The target was a ricin B lectin domain-containing protein from Lichtheimia, possibly just one domain of it.

Target sequence: MKHQAFPTGWFYIQANTHPQHVLTVVDKSWQPGARIELRPAAGEKKHQQWTYNDGFLVNRLSGCVMSVKQAKTNQTLVQGRRLPKDQADTQRWQYGPDNKITLQVHPSCSLNTQQVPRLVVDDEDQEQGGGWSCIEEFVEQTERLSL

Starting minibinder sequence: QSQEELKKELKELYEYLKDKQYELKQFLQDMRESGNDKADSPSDRWMIEIYRENIKELKKKIRERMEELGEFSGGEDVYSYLEMFQEELEELEQ

The two are predicted to dock like this:
Amino acid sequence: MKHQAFPTGWFYIQANTHPQHVLTVVDKSWQPGARIELRPAAGEKKHQQWTYNDGFLVNRLSGCVMSVKQAKTNQTLVQGRRLPKDQADTQRWQYGPDNKITLQVHPSCSLNTQQVPRLVVDDEDQEQGGGWSCIEEFVEQTERLSL
Amino acid sequence: QSQEELKKELKELYEYLKDKQYELKQFLQDMRESGNDKADSPSDRWMIEIYRENIKELKKKIRERMEELGEFSGGEDVYSYLEMFQEELEELEQ
Repeated sequence: MKHQAFPTGWFYIQANTHPQHVLTVVDKSWQPGARIELRPAAGEKKHQQWTYNDGFLVNRLSGCVMSVKQAKTNQTLVQGRRLPKDQADTQRWQYGPDNKITLQVHPSCSLNTQQVPRLVVDDEDQEQGGGWSCIEEFVEQTERLSL
Repeated sequence: QSQEELKKELKELYEYLKDKQYELKQFLQDMRESGNDKADSPSDRWMIEIYRENIKELKKKIRERMEELGEFSGGEDVYSYLEMFQEELEELEQ
């Protein structure tokens, strides 16, 4: 098995099927339990930036980690309080060679690129064709006036 | 904008501050108990920075909301509420 590495710094997690849309803590919440969904990237927004630490995807704004409530299919993303590593099956991720993001304990289930991402089985991911990109810096789409 | 909305927001911010302080304390304790190999990693140093930045920003937001609440002409119950919050905030700064 090969995995792709998350970047070592701060990055956005962009859906390949929805350019400029990134995993985002809804409402800029600081609270454990807040939803994580796809939203338009808006420049440098800490609630849309993540870093990878010891298997955890840590949100820059809240310090919470990307989680699901159970390590199984059909689960949606929330941010959660970081658990001790030996209790963190719902919070430790890996980035695969096919651009899939999966739980380390459940590598056959990956996040789909829907508005509200869900863990889905591998067969479904092949049809979606996209996966995720880790982008360290967006070129802000500041309007360039056409003259 | 309303006095009641500000009080509710202050309570929520205070609870977030307590959570982050507890999480930082636990993270530092876990690092110490596992030796210090993880303390040398760039991502562990960034975790500590994240917690400290979060705590700093939450304290700032709390003080700003307390100042906004103090601008209401609602009388002494607003100021009593602010004094209570000031005491709790000071206790958390240990």

All structures and changes in binding described here came from computation, not from experiment.

## Mutant 1: K20Q

The binder's K20, in helix 1, hydrogen-bonded to the backbone of S62 in a target loop. According to the prediction, K20Q made the binder worse at holding the target. The mutant could not be placed reliably, so its contacts were unknown. Glutamine can donate hydrogen bonds, but it is shorter than lysine and uncharged, and either difference may have mattered.

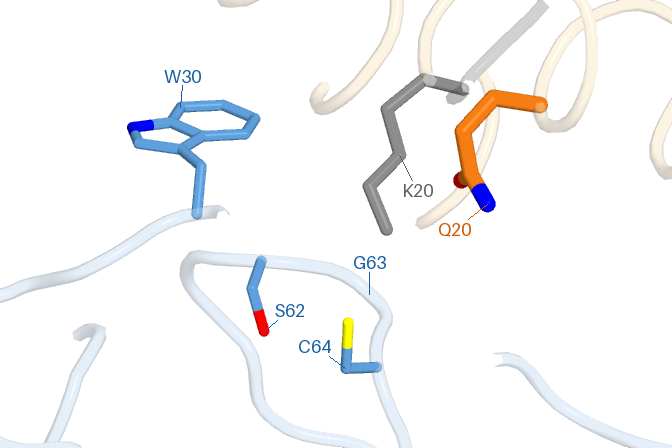
The close-up shows K20Q near W30, S62, G63 and C64, with the old side chain gray, the new one orange and target residues blue. Only one of the repeated predictions is pictured each time, with dashes for its possible hydrogen bonds; the text counts only contacts that most of the models share.

## Mutant 2: K20F

K20F put an aromatic ring in place of the same lysine. It seemed to hurt predicted binding, and no dependable pose emerged. Phenylalanine's side chain cannot donate a hydrogen bond, so it presumably could not replace the link to the target's S62.

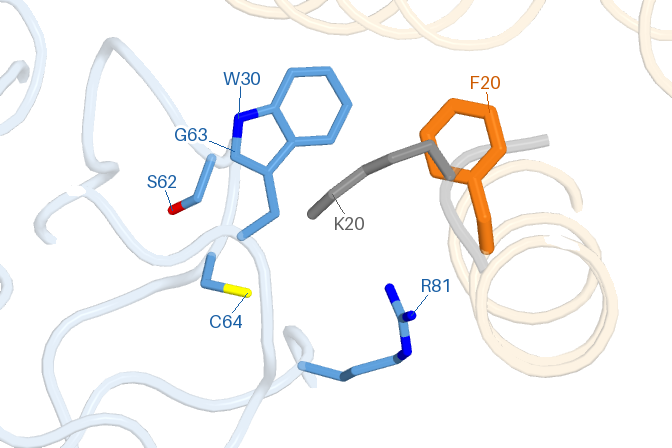
K20F is shown with target residues W30, S62, G63, C64 and R81.

## Mutant 3: K20E+E23R

This mutant reversed two charges on helix 1, at K20 and at E23, which formed a salt bridge with the target's R81. It was predicted to grip more loosely than the working design. Its pose was uncertain. Glutamate is ill suited to a backbone carbonyl, and arginine might repel R81, but the effects could not be separated.

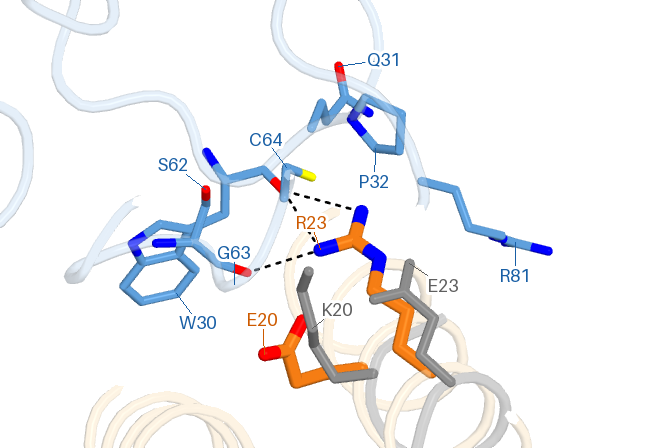
K20E+E23R is shown with target residues W30, Q31, P32, S62, G63, C64 and R81.

## Mutant 4: Y51Q

The binder's Y51, in helix 2, only grazed the target's R82. With Y51Q, the computed hold on the target weakened. The model found no convincing placement, and so faint an original contact did little to explain the loss. The ring may have helped support the binder's own helices.

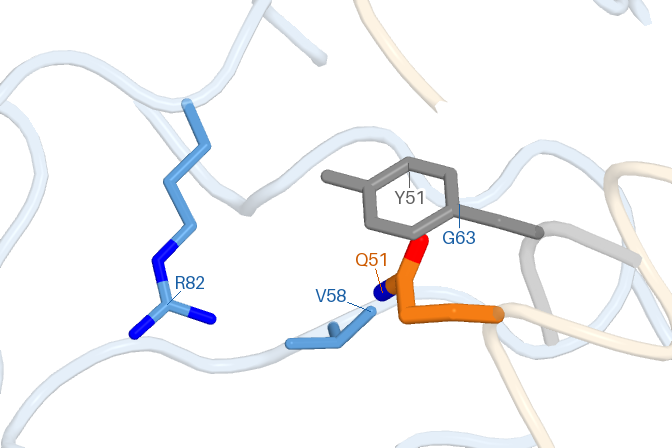
Y51Q is shown with target residues V58, G63 and R82.

## Mutant 5: M47Y

The binder's M47, in helix 2, lay against the target's strand residues N53 and V58. M47Y appeared to harm binding in the prediction. The complex was too uncertain to read, but a broad, rigid ring may have fitted poorly where flexible methionine had rested.

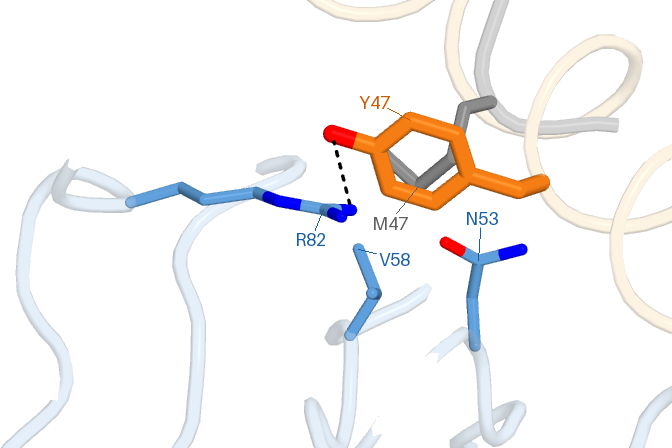
M47Y is shown with target residues N53, V58 and R82.

## Mutant 6: K20H

K20H offered histidine as the partner for the target's S62 backbone. The expected grip was looser than the working design's, again without a trustworthy pose. Histidine is shorter than lysine and mostly neutral, so the result suggested that being able to donate a hydrogen bond was not enough.

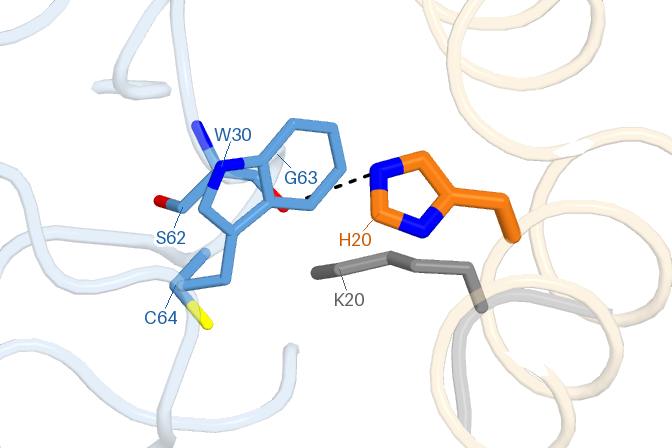
K20H is shown with target residues W30, S62, G63 and C64.

## Mutant 7: E5Q+Y16L

Both mutations lay in helix 1, where E5 had no lasting target contact and Y16 rested on the target's W30 and Q31. According to the prediction, the pair made the binder far better at holding the target, and this mutant became the working design.

L16 kept both of tyrosine's partners, while Q5 remained out of contact. A salt bridge from the binder's E53 to the target's K46 disappeared. Compact leucine may have sat more comfortably against the W30 loop, but neither mutation was tested alone, so the gain belonged to the pair.

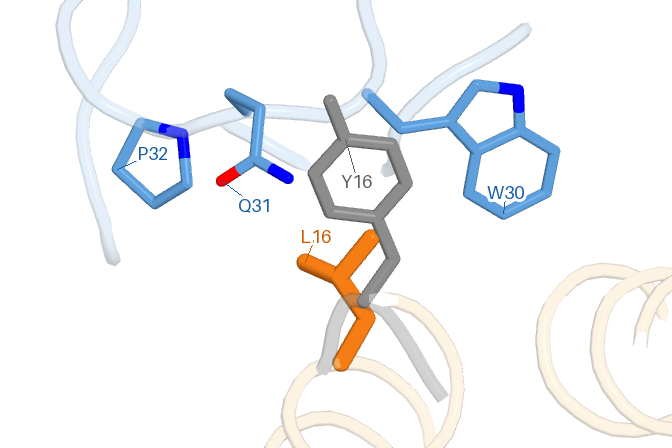
Y16L is shown with target residues W30, Q31 and P32.

## Mutant 8: L58Y

The binder's L58, in helix 2, also leaned on the target's W30. L58Y seemed to hurt predicted binding badly. Tyrosine still touched W30, so the contacts alone gave no explanation. Its larger ring may have crowded a tryptophan already surrounded by binder side chains.

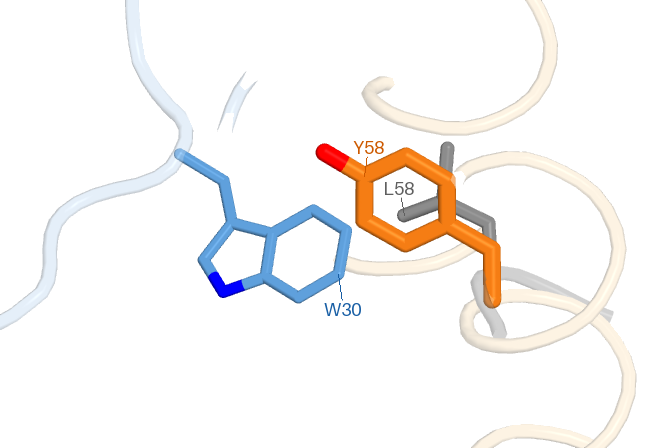
L58Y is shown with the target's W30.

## Mutant 9: W46F

The binder's W46, in helix 2, covered G9 and W10 in a target loop. After W46F, the binder was expected to grip about as tightly as the working design, and the mutation was not kept. F46 retained those partners and reached the target's T51, while the binder's N54 gained a hydrogen bond to the target's G63 backbone. Tryptophan's full bulk was apparently unnecessary.

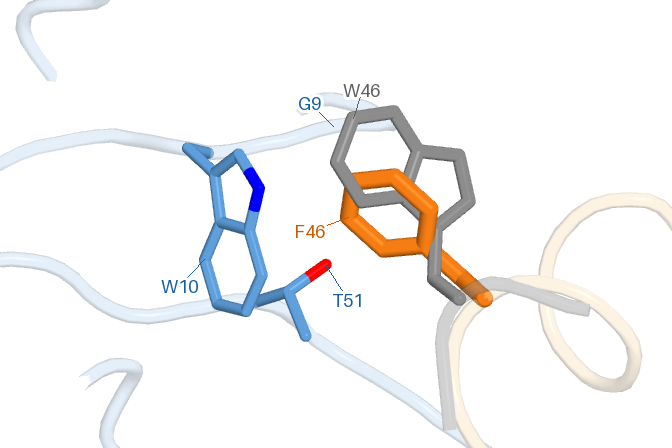
W46F is shown with target residues G9, W10 and T51.

## Mutant 10: K20S

K20S replaced the lysine bonded to the target's S62 with a small polar residue. The prediction made this binder much worse at holding the target, and left its position unresolved. Serine's hydroxyl was probably too close to the helix to span the gap.

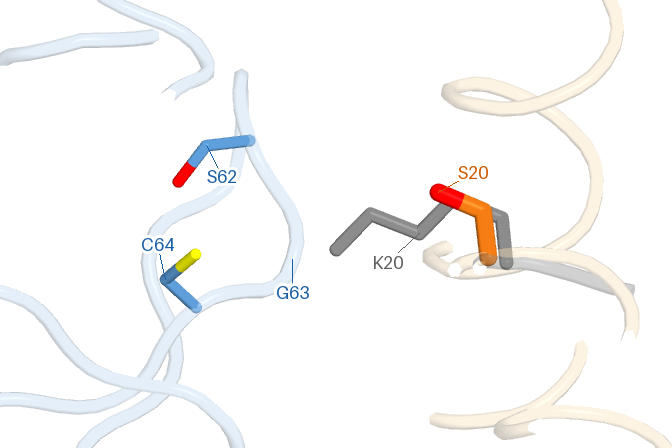
K20S, laid onto the earlier design's pose, is shown with target residues S62, G63 and C64.

## Mutant 11: K18D+E23M

In helix 1 of the working design, K18 made no consistent target contact and E23 now only brushed the target's R81. Together, K18D+E23M appeared to impair binding in the model.

D18 stayed out of contact, while M23 and the binder's Y22 settled against R81. The binder's K20 and Y51 gained hydrogen bonds to the backbones of target W30 and G63, respectively, but its S43 lost a backbone hydrogen bond to target N53. The new contacts may not have repaid that loss, or aspartate, a poor helix former, may have unsettled helix 1.

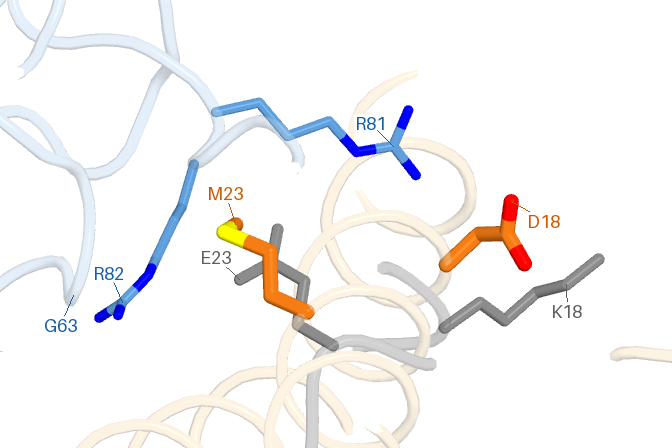
K18D+E23M is shown with target residues G63, R81 and R82.

## Mutant 12: D19A+D44E

The binder's D19, in helix 1, formed a salt bridge with the target's R81, and its D44, in helix 2, hydrogen-bonded to the target's N53. With D19A+D44E, the predicted grip was far looser than the working design's.

A19 touched R81 but offered no charge, and the longer E44 scarcely met N53. The binder's L16 also lost target Q31, although K20 gained a hydrogen bond to the target's G63 backbone. Losing both polar links probably caused the decline, in unknown proportions.

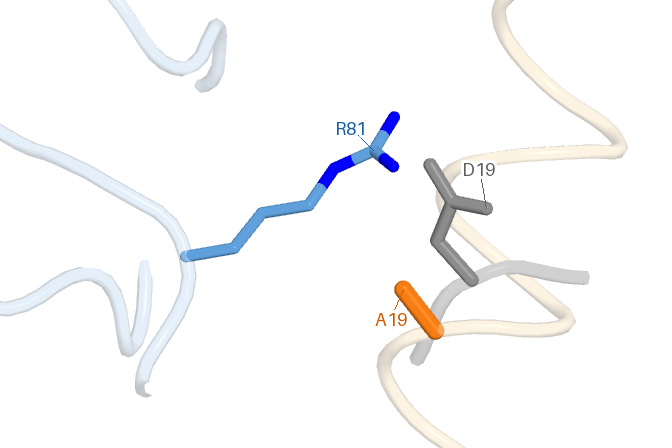
D19A is shown with the target's R81.

## Mutant 13: K20R

K20R kept a long, positive side chain at the position bonded to the target's S62. According to the prediction, it made the binder far worse at holding the target.

R20 hydrogen-bonded to the backbones of both S62 and W30, and the binder's N54 gained a bond to target G63. These contacts did not account for the drop. Arginine's wide, flat tip may have fitted less well than lysine's compact amine, suggesting that shape mattered as well as charge and reach.

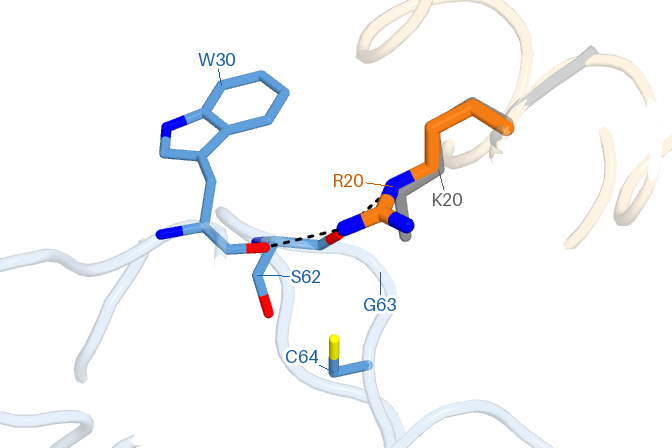
K20R is shown with target residues W30, S62, G63 and C64.

## Mutant 14: K20A

K20A trimmed the lysine that reached the target's S62 to a methyl group. It seemed to damage predicted binding severely, and no reliable arrangement was found. Alanine suits helices well, which pointed to the missing side chain, rather than a weakened helix, as the likely cause.

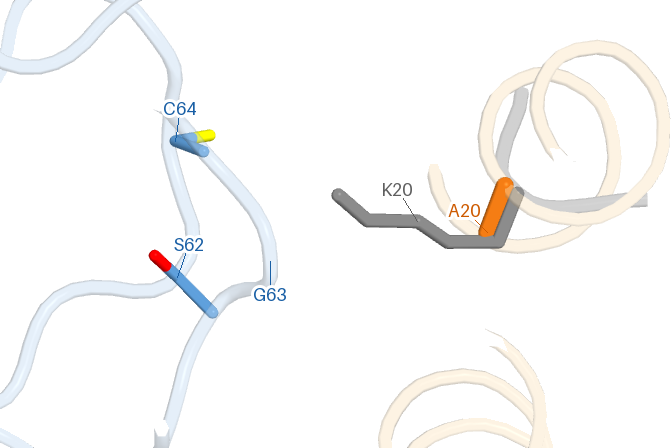
K20A, laid onto the earlier design's pose, is shown with target residues S62, G63 and C64.

## Mutant 15: W46M

W46M exchanged the tryptophan over the target's G9 and W10 for a flexible, nonpolar chain. The mutant was predicted to grip more tightly than the working design and took its place, carrying E5Q+Y16L forward.

M46 lay against the target's G9, W10 and T51. Phenylalanine had reached the same residues without a predicted benefit, so touching T51 was not a sufficient explanation. Methionine may have followed this surface more closely than either ring.

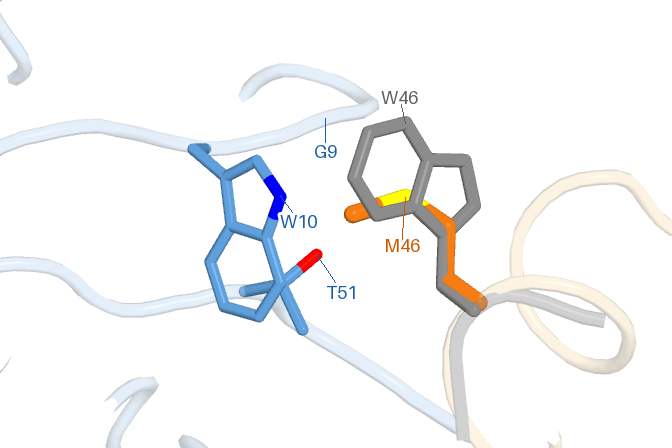
W46M is shown with target residues G9, W10 and T51.

## Mutant 16: D40N+M47L

The binder's D40, in a loop, had no persistent target contact, while M47 rested on the target's N53 and V58. In the prediction, D40N+M47L left the binder much worse at holding the target.

N40 remained uninvolved and L47 kept methionine's partners, but the binder's K61 lost contact with target W30. Branched leucine may have shifted helix 2. That would agree with M47Y in favoring a slender chain here, although an effect of D40N could not be excluded.

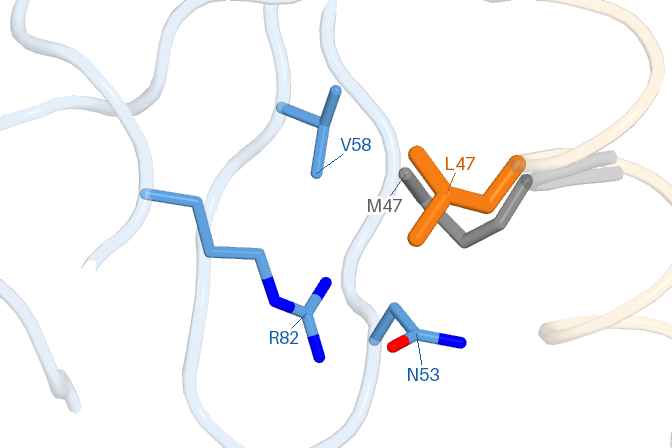
M47L is shown with target residues N53, V58 and R82.

## Mutant 17: F27L+I50V

The binder's F27, in helix 1, lay against the target's R82, and its I50, in helix 2, against the target's W10. F27L+I50V seemed to hurt predicted binding. L27 no longer held a stable target contact, while V50 still met W10. Losing the ring beside arginine, shrinking the side chain on W10, or both could have been responsible.

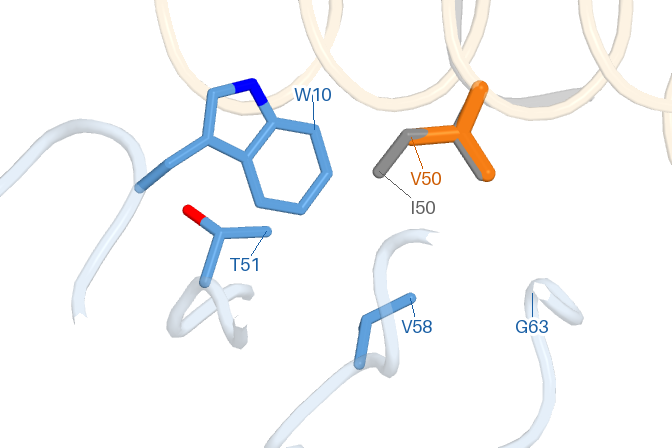
I50V is shown with target residues W10, T51, V58 and G63.

## The final design

The best design carried E5Q+Y16L+W46M. It had a confidently modelled interface and was predicted to bind far better than the starting minibinder.

Final sequence: QSQEQLKKELKELYELLKDKQYELKQFLQDMRESGNDKADSPSDRMMIEIYRENIKELKKKIRERMEELGEFSGGEDVYSYLEMFQEELEELEQ

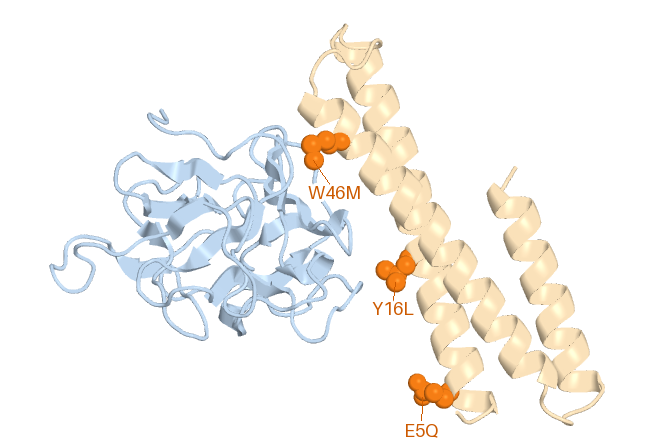
The whole final complex is shown with the target pale blue, the binder pale orange and the side chains that differ from the start as orange spheres.

## What the predictions favored

On the nonpolar surfaces, the predictions favored close fit over bulk. The target's W30 was surrounded by the binder's L16, N54, E57, L58 and K61, with leucine preferred to tyrosine at 58 and, alongside E5Q, at 16. The target's G9, W10 and T51 suited flexible methionine at binder position 46, with I50 also on W10. Methionine was likewise favored at 47, over the target's N53 and V58.

The polar contacts appeared to need precise geometry. Lysine at binder position 20, bonded to the target's S62 backbone, outperformed every replacement tried, even arginine. The predictions also favored keeping the binder's D19 paired with target R81, S43 and D44 bonded to target N53, and F27 against target R82, although the evidence came from combined mutations or modelled contacts alone.

The changes to avoid were replacing the binder's K20, putting tyrosine at 47 or 58, trading Y51 for glutamine, and altering D19 and D44 together. Extra contacts were no guide by themselves, since several mutants gained hydrogen bonds while their predicted binding fell.